# Side-chain substitutions in a nanobody against Mini-ribonuclease 3

The target was Mini-ribonuclease 3 from Eubacteriales.

Target sequence: MELFKNINADYKTLNSLALAFIGDTIFDLLTRGMIVAEGNAPVNKMHKKAKSIVNATSQSKMYSAIEDMLSEEELAVLKRGRNAKSHTSAKNQSIVDYRRATGVEALFGYLYLKGEYERIEELFNIGLNEIGEKNEEKTR

Starting nanobody, numbered sequentially along the chain: QVQLVESGGGLVQAEGSLRLSCLVSGDLFTTMALGWYRQAPGKQREFVARISSVDATKYADSVRGRFTISKDNSKKTLYLQMGSLQPEDTAVYYCRLISLGGYWGQGTQVTVSS

The predicted pose of the binder on its target:
């Protein structure tokens, strides 16, 4: 995932909200890439599926799914993003979910700017796998 | 492309031990998370343990303290050391490489007698 090979942002000094800013796009790109890789479908169904994944509730579940799978460095980035001060409140979601989602986005932004592209894919797959397992358990 | 082959299952008495192995073909072994799942008769498949590319691990509450997941990158082999086995641990155990497609082994039977 080597987009814009010459981006030279200082990922070590960017604040958590700036990291989440680009991490939101990286997470959305991975989500949409997965949906397209499943093959042709009506575009409205593709949009609906993307929205079911790219939201604070799902990203809060992602936080829980991956936090035990992280290095110490990665966990620190995740927690700082969760704890970042924000003036934005989620419209129909808890403040806890919104902050945890920001943590996930900050981690993805951090790893992207660091060039750890395979690590991003690994964490995305862990998170989606666990969210899919929990949803299956609750449908009965 | 990716093949997962479990081995090491069998019949063991309660409080006994077994070590499961999973040989994984392909280059994703070192970059993707790997895990063990199990399915008892009449039950849904459930998570047992997972290990990431940075060797971070996670266990289901029912096995924490008794089971240990590990891997050997040079042999492309995932392990599950199972100790203090109980009849409730009886299941088919599956190895999984956690990627978009989701690759599963064929499973290996573990039976724990009282």
């Amino acid at each position: 995932m080597e987009l814009f090979k010459n981006i030279n942002a200082d990922y070590k000094t960017l604040n958590s909200l700036a990291l989440a800013f680009i991490g939101d796009t990286i997470f959305d790109l991975l989500t949409r890439g997965m949906i397209v890789a499943e093959g042709n479908a009506p575009v409205n169904k593709m949009h609906k599926k993307a929205k079911s994944i790219v939201n604070a509730t799902s990203q809060s579940k992602m936080y829980s799914a991956i936090e035990d799978m992280l290095s110490e460095e990665e966990l620190a980035v995740l927690k700082r993003g969760r704890n970042a001060k924000s003036h934005t409140s989620a419209k129909n979601q808890s403040i806890v979910d919104y902050r945890r989602a920001t943590g996930v986005e900050a981690l993805f932004g951090y790893l992207y700017l660091k060039g750890e592209y395979e690590r991003i894919e690994e964490l995305f797959n862990i998170g989606l796998n666990e969210i899919g397992e929990k949803n299956e358990e609750k449908t009965r | 492309q990716v093949q997962l082959v479990e081995s090491g299952g069998g019949l063991v008495q309660a409080e006994g031990s077994l070590r499961l192995s999973c040989l994984v073909s392909g280059d994703l072994f070192t970059t993707m998370a790997l895990g063990w799942y199990r399915q008892a008769p009449g039950k849904q498949r459930e998570f047992v343990a997972r290990i990431s590319s940075v060797d971070a691990t996670k266990y289901a509450d029912s096995v924490r303290g008794r089971f240990t997941i590990s891997k050997d990158n040079s042999k492309k082999t995932l392990y599950l050391q199972m100790g203090s086995l109980q009849p409730e641990d009886t299941a088919v155990y599956y190895c999984r490489l956690i990627s978009l497609g989701g690759y599963w082994g064929q499973g290996t039977q573990v039976t724990v007698s009282s």

All structures and effects described here were computed, and none was measured in an experiment.

## CDR3 and the target surface around N125

Trial 1 made the substitution I98S in CDR3 of the nanobody, where the isoleucine lay against target N125 and N129. Predicted affinity was lower than for the starting design, which remained the incumbent, the best design so far. The variant could not be placed on the target with confidence, so its contacts were unknown. Serine is much smaller and more polar than isoleucine, and it probably left uncovered a patch of helix that the branched side chain had filled.

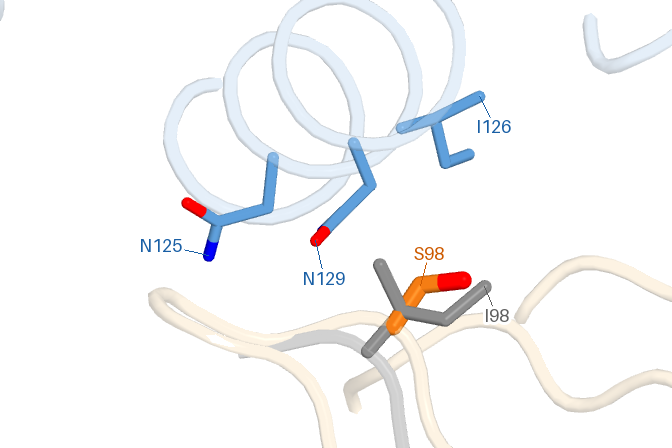
I98S with target N125, I126 and N129; in the close-ups, the old side chain is gray, the new one orange and the target's residues blue. Here and below, any dashes link polar atoms that lie close in one sampled model; the text goes by what most predictions agree on, which may be fewer bonds.

Trial 2 was L100M, two residues further along the loop, where the leucine touched target M34 and N125. The calculation rated the two designs about equally, and leucine stayed. Methionine kept the contact with M34, reached target F124 and made a backbone hydrogen bond to N125. One hydrophobic side chain apparently served as well as the other, despite the different contacts.

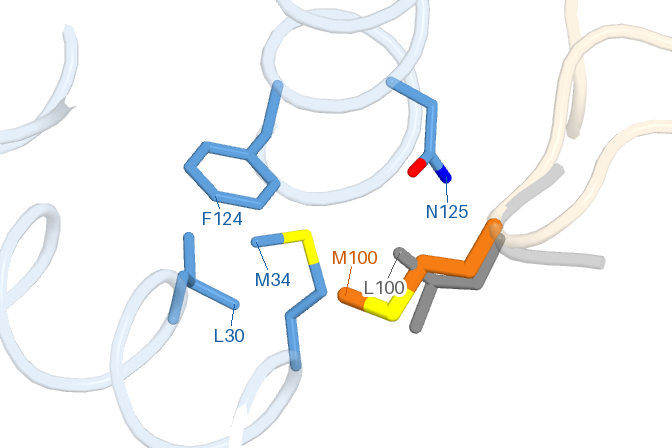
L100M with target L30, M34, F124 and N125.

## CDR2 and the target surface around M69

Trial 3 introduced S52N in CDR2. The serine rested against target M69 and formed a hydrogen bond to its backbone. By the model, the variant was much less likely to bind, and it was dropped. No reliable binding arrangement emerged. Asparagine can also form hydrogen bonds, but its amide is bulkier and sits further from the main chain, so it may not have fitted where the short hydroxyl did.

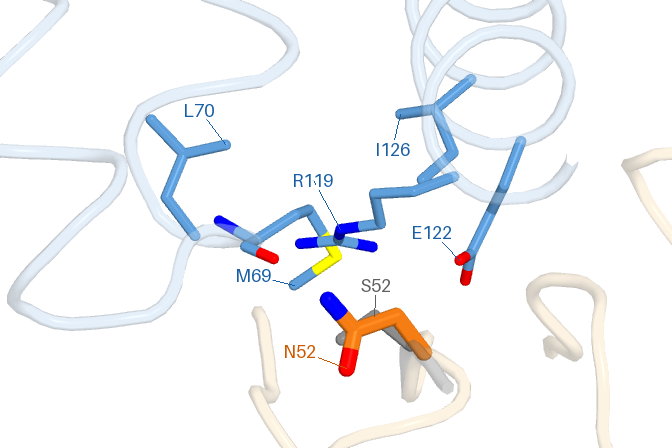
S52N, laid onto the earlier design's pose, with target M69, L70, R119, E122 and I126.

Trial 4, A56P, replaced an alanine in the same loop that also lay against target M69. This was computed to be strongly unfavorable, so the incumbent stood. The model gave no dependable structure for the complex. Proline adds a ring, restricts the backbone and removes an amide hydrogen, any of which could have disturbed a turn so close to the target.

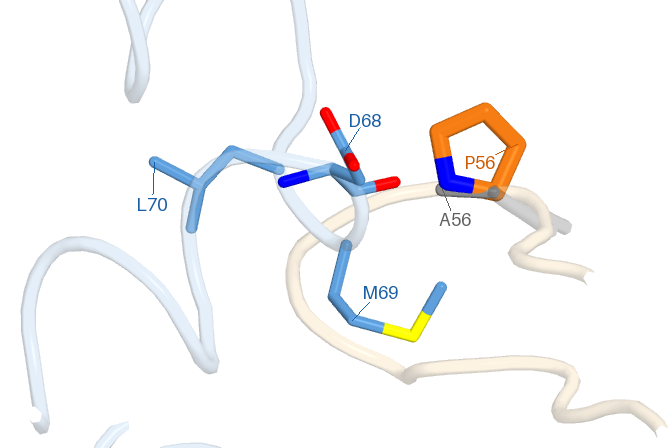
A56P, laid onto the earlier design's pose, with target D68, M69 and L70.

Trial 5 was A56G, which removed the methyl group that touched target M69. Predicted affinity rose, and this variant became the incumbent. The glycine itself only grazed target D68 and M69, but its neighbors gained contacts: binder V54 now packed against target L70, and binder T57 formed a backbone-to-backbone hydrogen bond with D68. Glycine needs little room and tolerates backbone angles that other residues avoid, so it probably let the loop settle closer. A residue can matter for what it allows its neighbors to do.

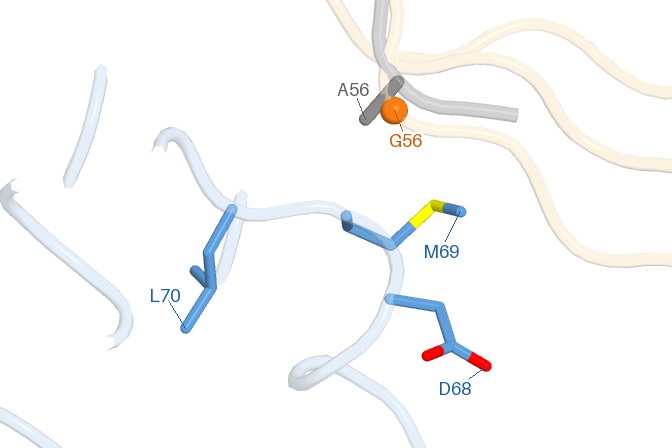
A56G with target D68, M69 and L70.

Trial 6 tested G56S, replacing the glycine that lightly touched target D68 and M69. The calculation heavily disfavored it, and glycine was kept. The placement of the variant was uncertain. Even a small side chain may have crowded the turn or changed its shape, although it was unclear why serine cost so much when the starting design had accommodated alanine.

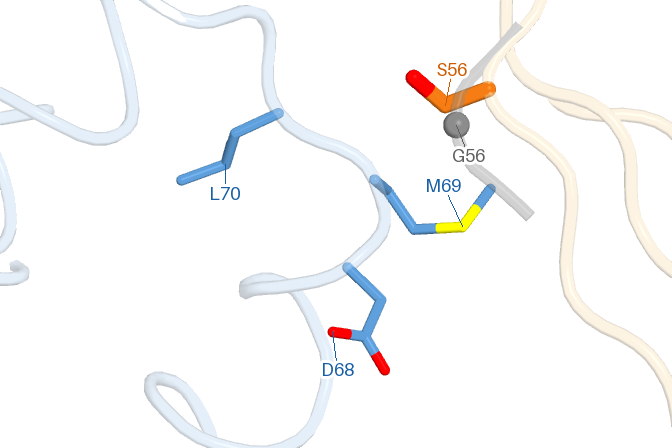
G56S with target D68, M69 and L70.

Trial 7 made S52L, at the serine that touched target M69 and bonded to its backbone. Predicted affinity fell far below the incumbent's, and the substitution was discarded. Again there was no trustworthy model of the complex. Leucine might seem a natural partner for methionine, but it has no hydroxyl for the hydrogen bond and needs considerably more space. Taken with the asparagine result, this suggested a tight site.

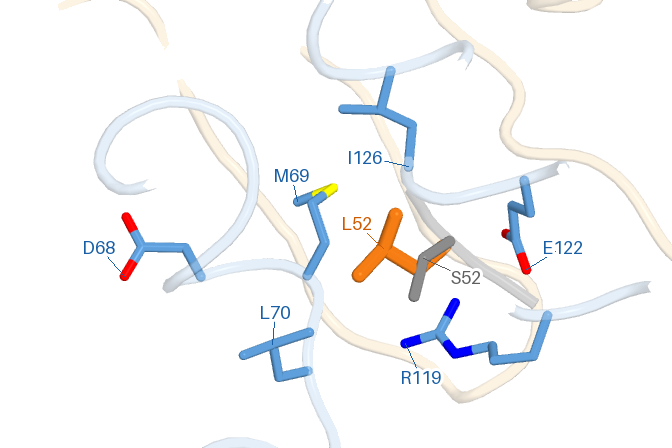
S52L, laid onto the earlier design's pose, with target D68, M69, L70, R119, E122 and I126.

## CDR3 along the helix from N125 to E133

Trial 8 was L100S, at the leucine lying against target M34 and N125. The substitution was computed to be favorable and joined A56G in the incumbent. Serine no longer reached M34 and only brushed N125, so added contact could not explain the gain. One possibility was that this position lay at the exposed rim of the interface, where a polar side chain is more comfortable than a hydrophobic one.

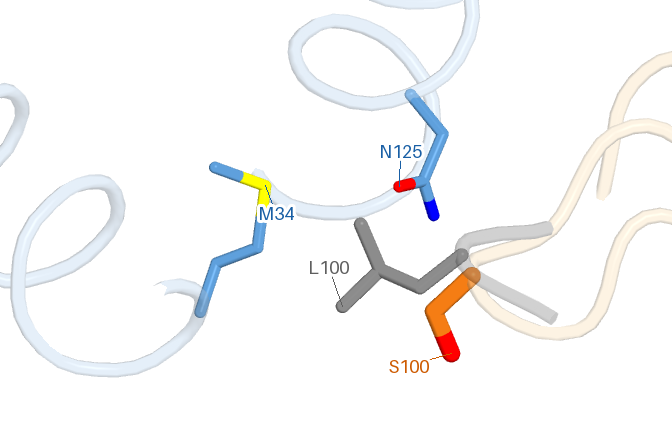
L100S with target M34 and N125.

Trial 9 tried I98Q, exchanging the isoleucine that covered target N125 and N129. The model made this variant far less likely to bind, and isoleucine was retained. Glutamine made only glancing contact with target N125, I126, N129 and E133. Elsewhere, binder Y37 lost its hydrogen bond to N129, while binder R50 gained a salt bridge to E133 that evidently did not compensate. With both a small and a large polar replacement predicted to be weaker, the site seemed to need compact nonpolar bulk. Its target partners were asparagines, but polar residues also offer surfaces to pack against.

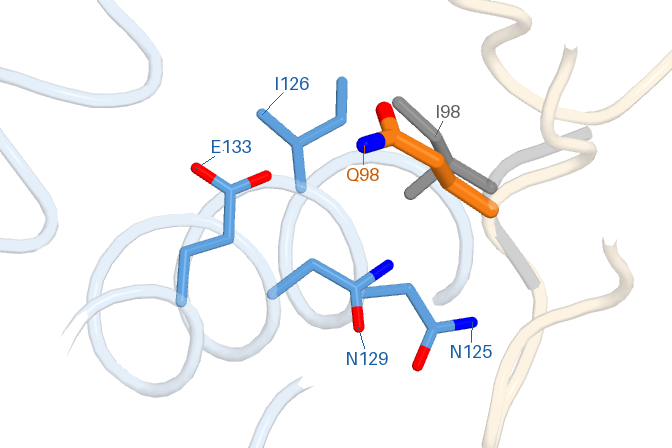
I98Q with target N125, I126, N129 and E133.

Trial 10 introduced S100Q, where the serine scarcely touched target N125. Predicted affinity was essentially unchanged, so the incumbent kept serine. Glutamine restored contact with target M34 and made a backbone hydrogen bond to N125, much as methionine had. Leucine and methionine had performed alike, and now serine and glutamine did too, which suggested that polarity mattered more here than size or contact with M34.

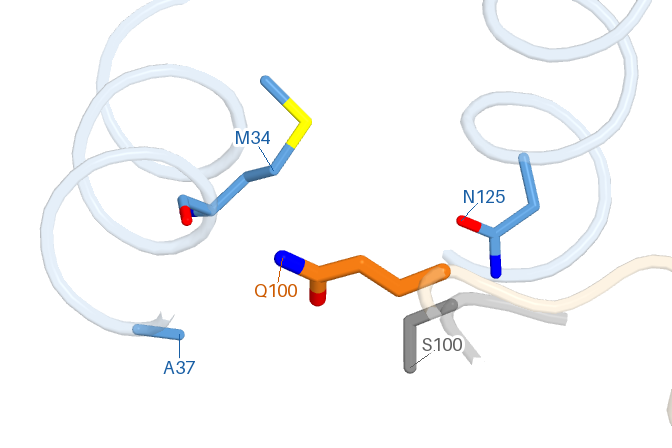
S100Q with target M34, A37 and N125.

Trial 11 was R96Q. The arginine formed a hydrogen bond to target N129 and a salt bridge with target E133. The calculation favored the substitution, and it was carried forward with A56G/L100S. Glutamine kept the hydrogen bond and gave up the salt bridge, so the contacts alone did not account for the result. Perhaps the ion pair had not repaid the cost of confining a long, charged side chain and stripping away its water, whereas a shorter neutral one could reach N129 more cheaply.

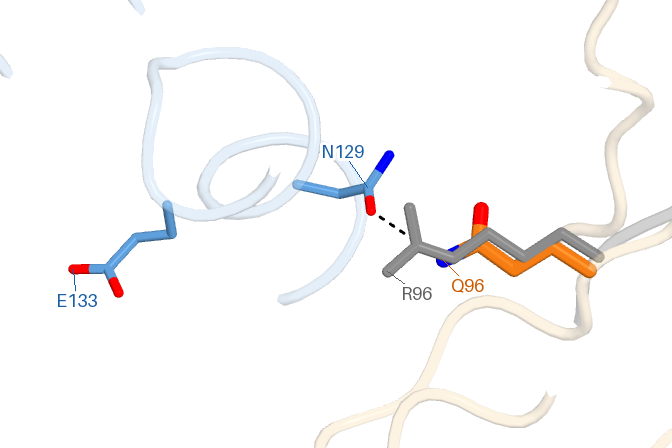
R96Q with target N129 and E133.

## CDR2 beside target D68 to L70

Trial 12 put G56D into the turn, where glycine made slight contact with target D68 and M69. It was computed to be highly unfavorable and was not kept. The model could not settle on a convincing complex. Aspartate brought bulk to a position that already seemed intolerant of side chains, and its negative charge near D68 may have added repulsion.

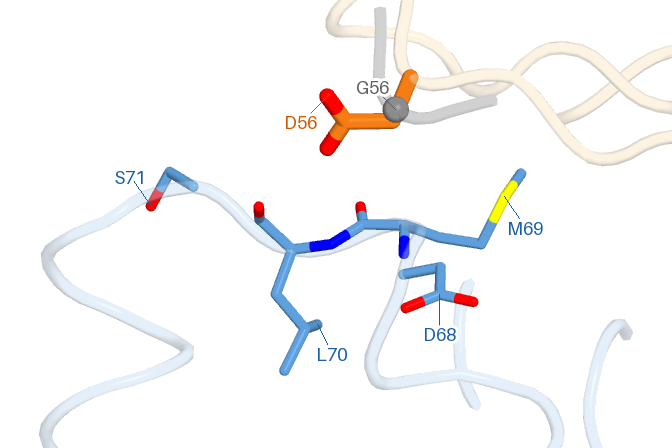
G56D with target D68, M69, L70 and S71.

Trial 13, G56A, restored the original residue in place of the glycine skimming target D68 and M69, this time with L100S/R96Q present. Predicted affinity was lower, and the incumbent was unchanged. Alanine regained its contact with M69, but binder V54 lost its packing against target L70. This reversal supported the earlier inference that even a methyl group kept the loop from its better fit.

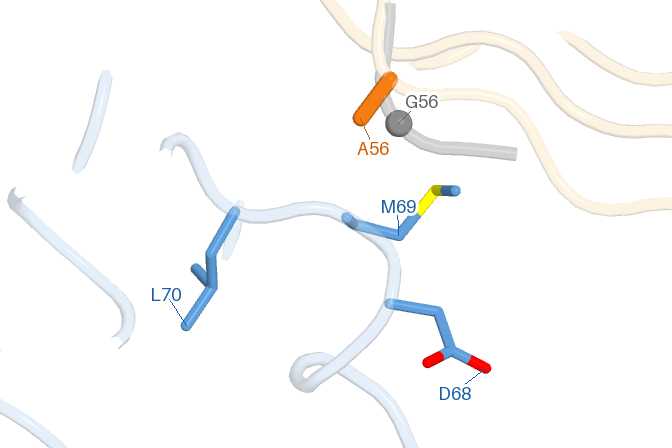
G56A with target D68, M69 and L70.

Trial 14 made S52M, again replacing the serine that lay against target M69 and hydrogen-bonded to its backbone. The variant was much less likely to bind, by the model, and serine stayed. No confident placement was found. Methionine is flexible and unbranched, yet it fared as poorly as asparagine and leucine. All three are larger than serine and lack its hydroxyl, so these trials could not separate crowding from loss of the hydrogen bond.

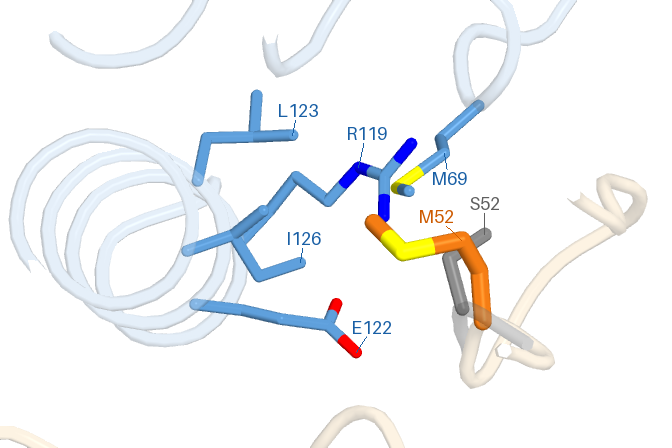
S52M with target M69, R119, E122, L123 and I126.

## CDR1 and the glutamates from E118 to E122

Trial 15 was M32R in CDR1, where the methionine lay against target E121 and E122. Predicted affinity was higher, and R32 became part of the incumbent. The arginine formed salt bridges with target E118 and E121. It probably suited this acidic patch because it matched methionine's long reach while supplying a complementary charge. Set beside R96Q, this suggested that the value of an arginine depends on its particular site, even when glutamates are nearby in both cases.

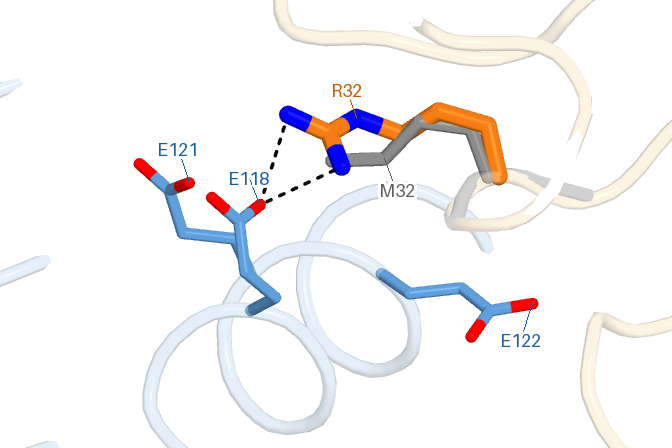
M32R with target E118, E121 and E122.

Trial 16 tested A33G. The alanine touched target I126 and made a backbone hydrogen bond to target E122. The substitution was computed to be roughly neutral, and alanine was retained. Glycine had only marginal contact with E122 and I126, while binder I98 picked up packing against I126. That new contact may have offset what was lost, leaving no net benefit like the one glycine brought at position 56.

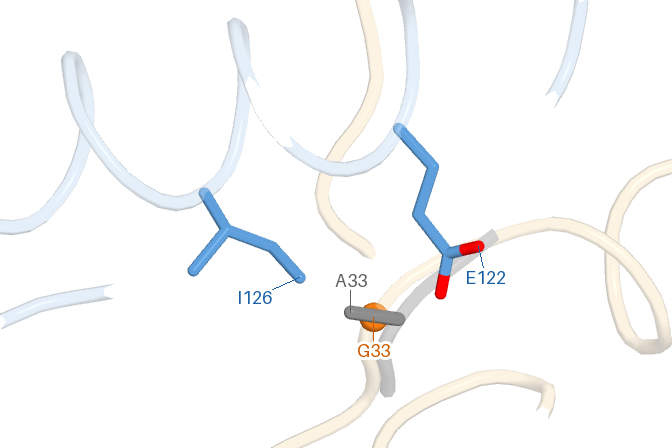
A33G with target E122 and I126.

## What the target wants from a binder

The best design overall carried M32R/A56G/R96Q/L100S. Its predicted affinity was far higher than that of the starting nanobody, and its interface was modelled with confidence.

Final sequence: QVQLVESGGGLVQAEGSLRLSCLVSGDLFTTRALGWYRQAPGKQREFVARISSVDGTKYADSVRGRFTISKDNSKKTLYLQMGSLQPEDTAVYYCQLISSGGYWGQGTQVTVSS

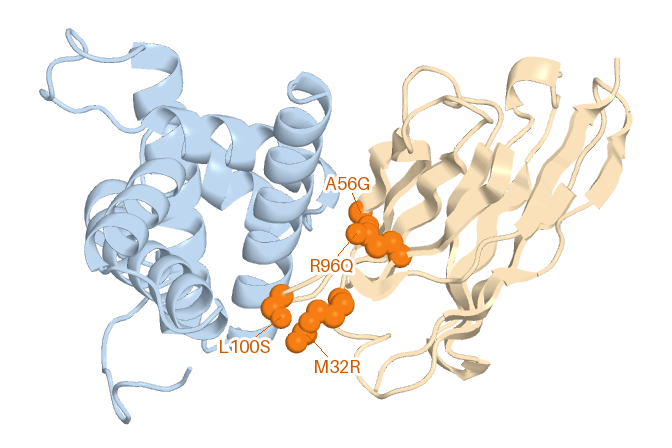
The whole final complex, with the target pale blue, the binder pale orange and the side chains that differ from the start as orange spheres.

Beside target D68 to L70, the predictions favored a close-fitting CDR2, with serine at binder position 52 bonding to the M69 backbone and glycine at 56 leaving V54 and T57 to make the contacts. Along the target helix, they favored nonpolar isoleucine at binder position 98 against N125 and N129, neutral glutamine at 96 bonding to N129, and positively charged arginine at 32 facing E118 and E121. Binder position 100 did better in the calculation with a polar residue, and 33 accepted either alanine or glycine.

The final model also had binder Y37 hydrogen-bonded to target N129 and E133, binder S53 bonded to target E122, and binder R50 and K58 in salt bridges with target E130. These positions were never substituted, so their individual importance remained untested.

The predictions argued against larger residues at binder position 52, any side chain at 56, polar replacements at 98 and hydrophobic ones at 100. They also cautioned against keeping a residue just because it makes a contact: giving up the packing of A56 and L100 and the salt bridge of R96 each raised predicted affinity.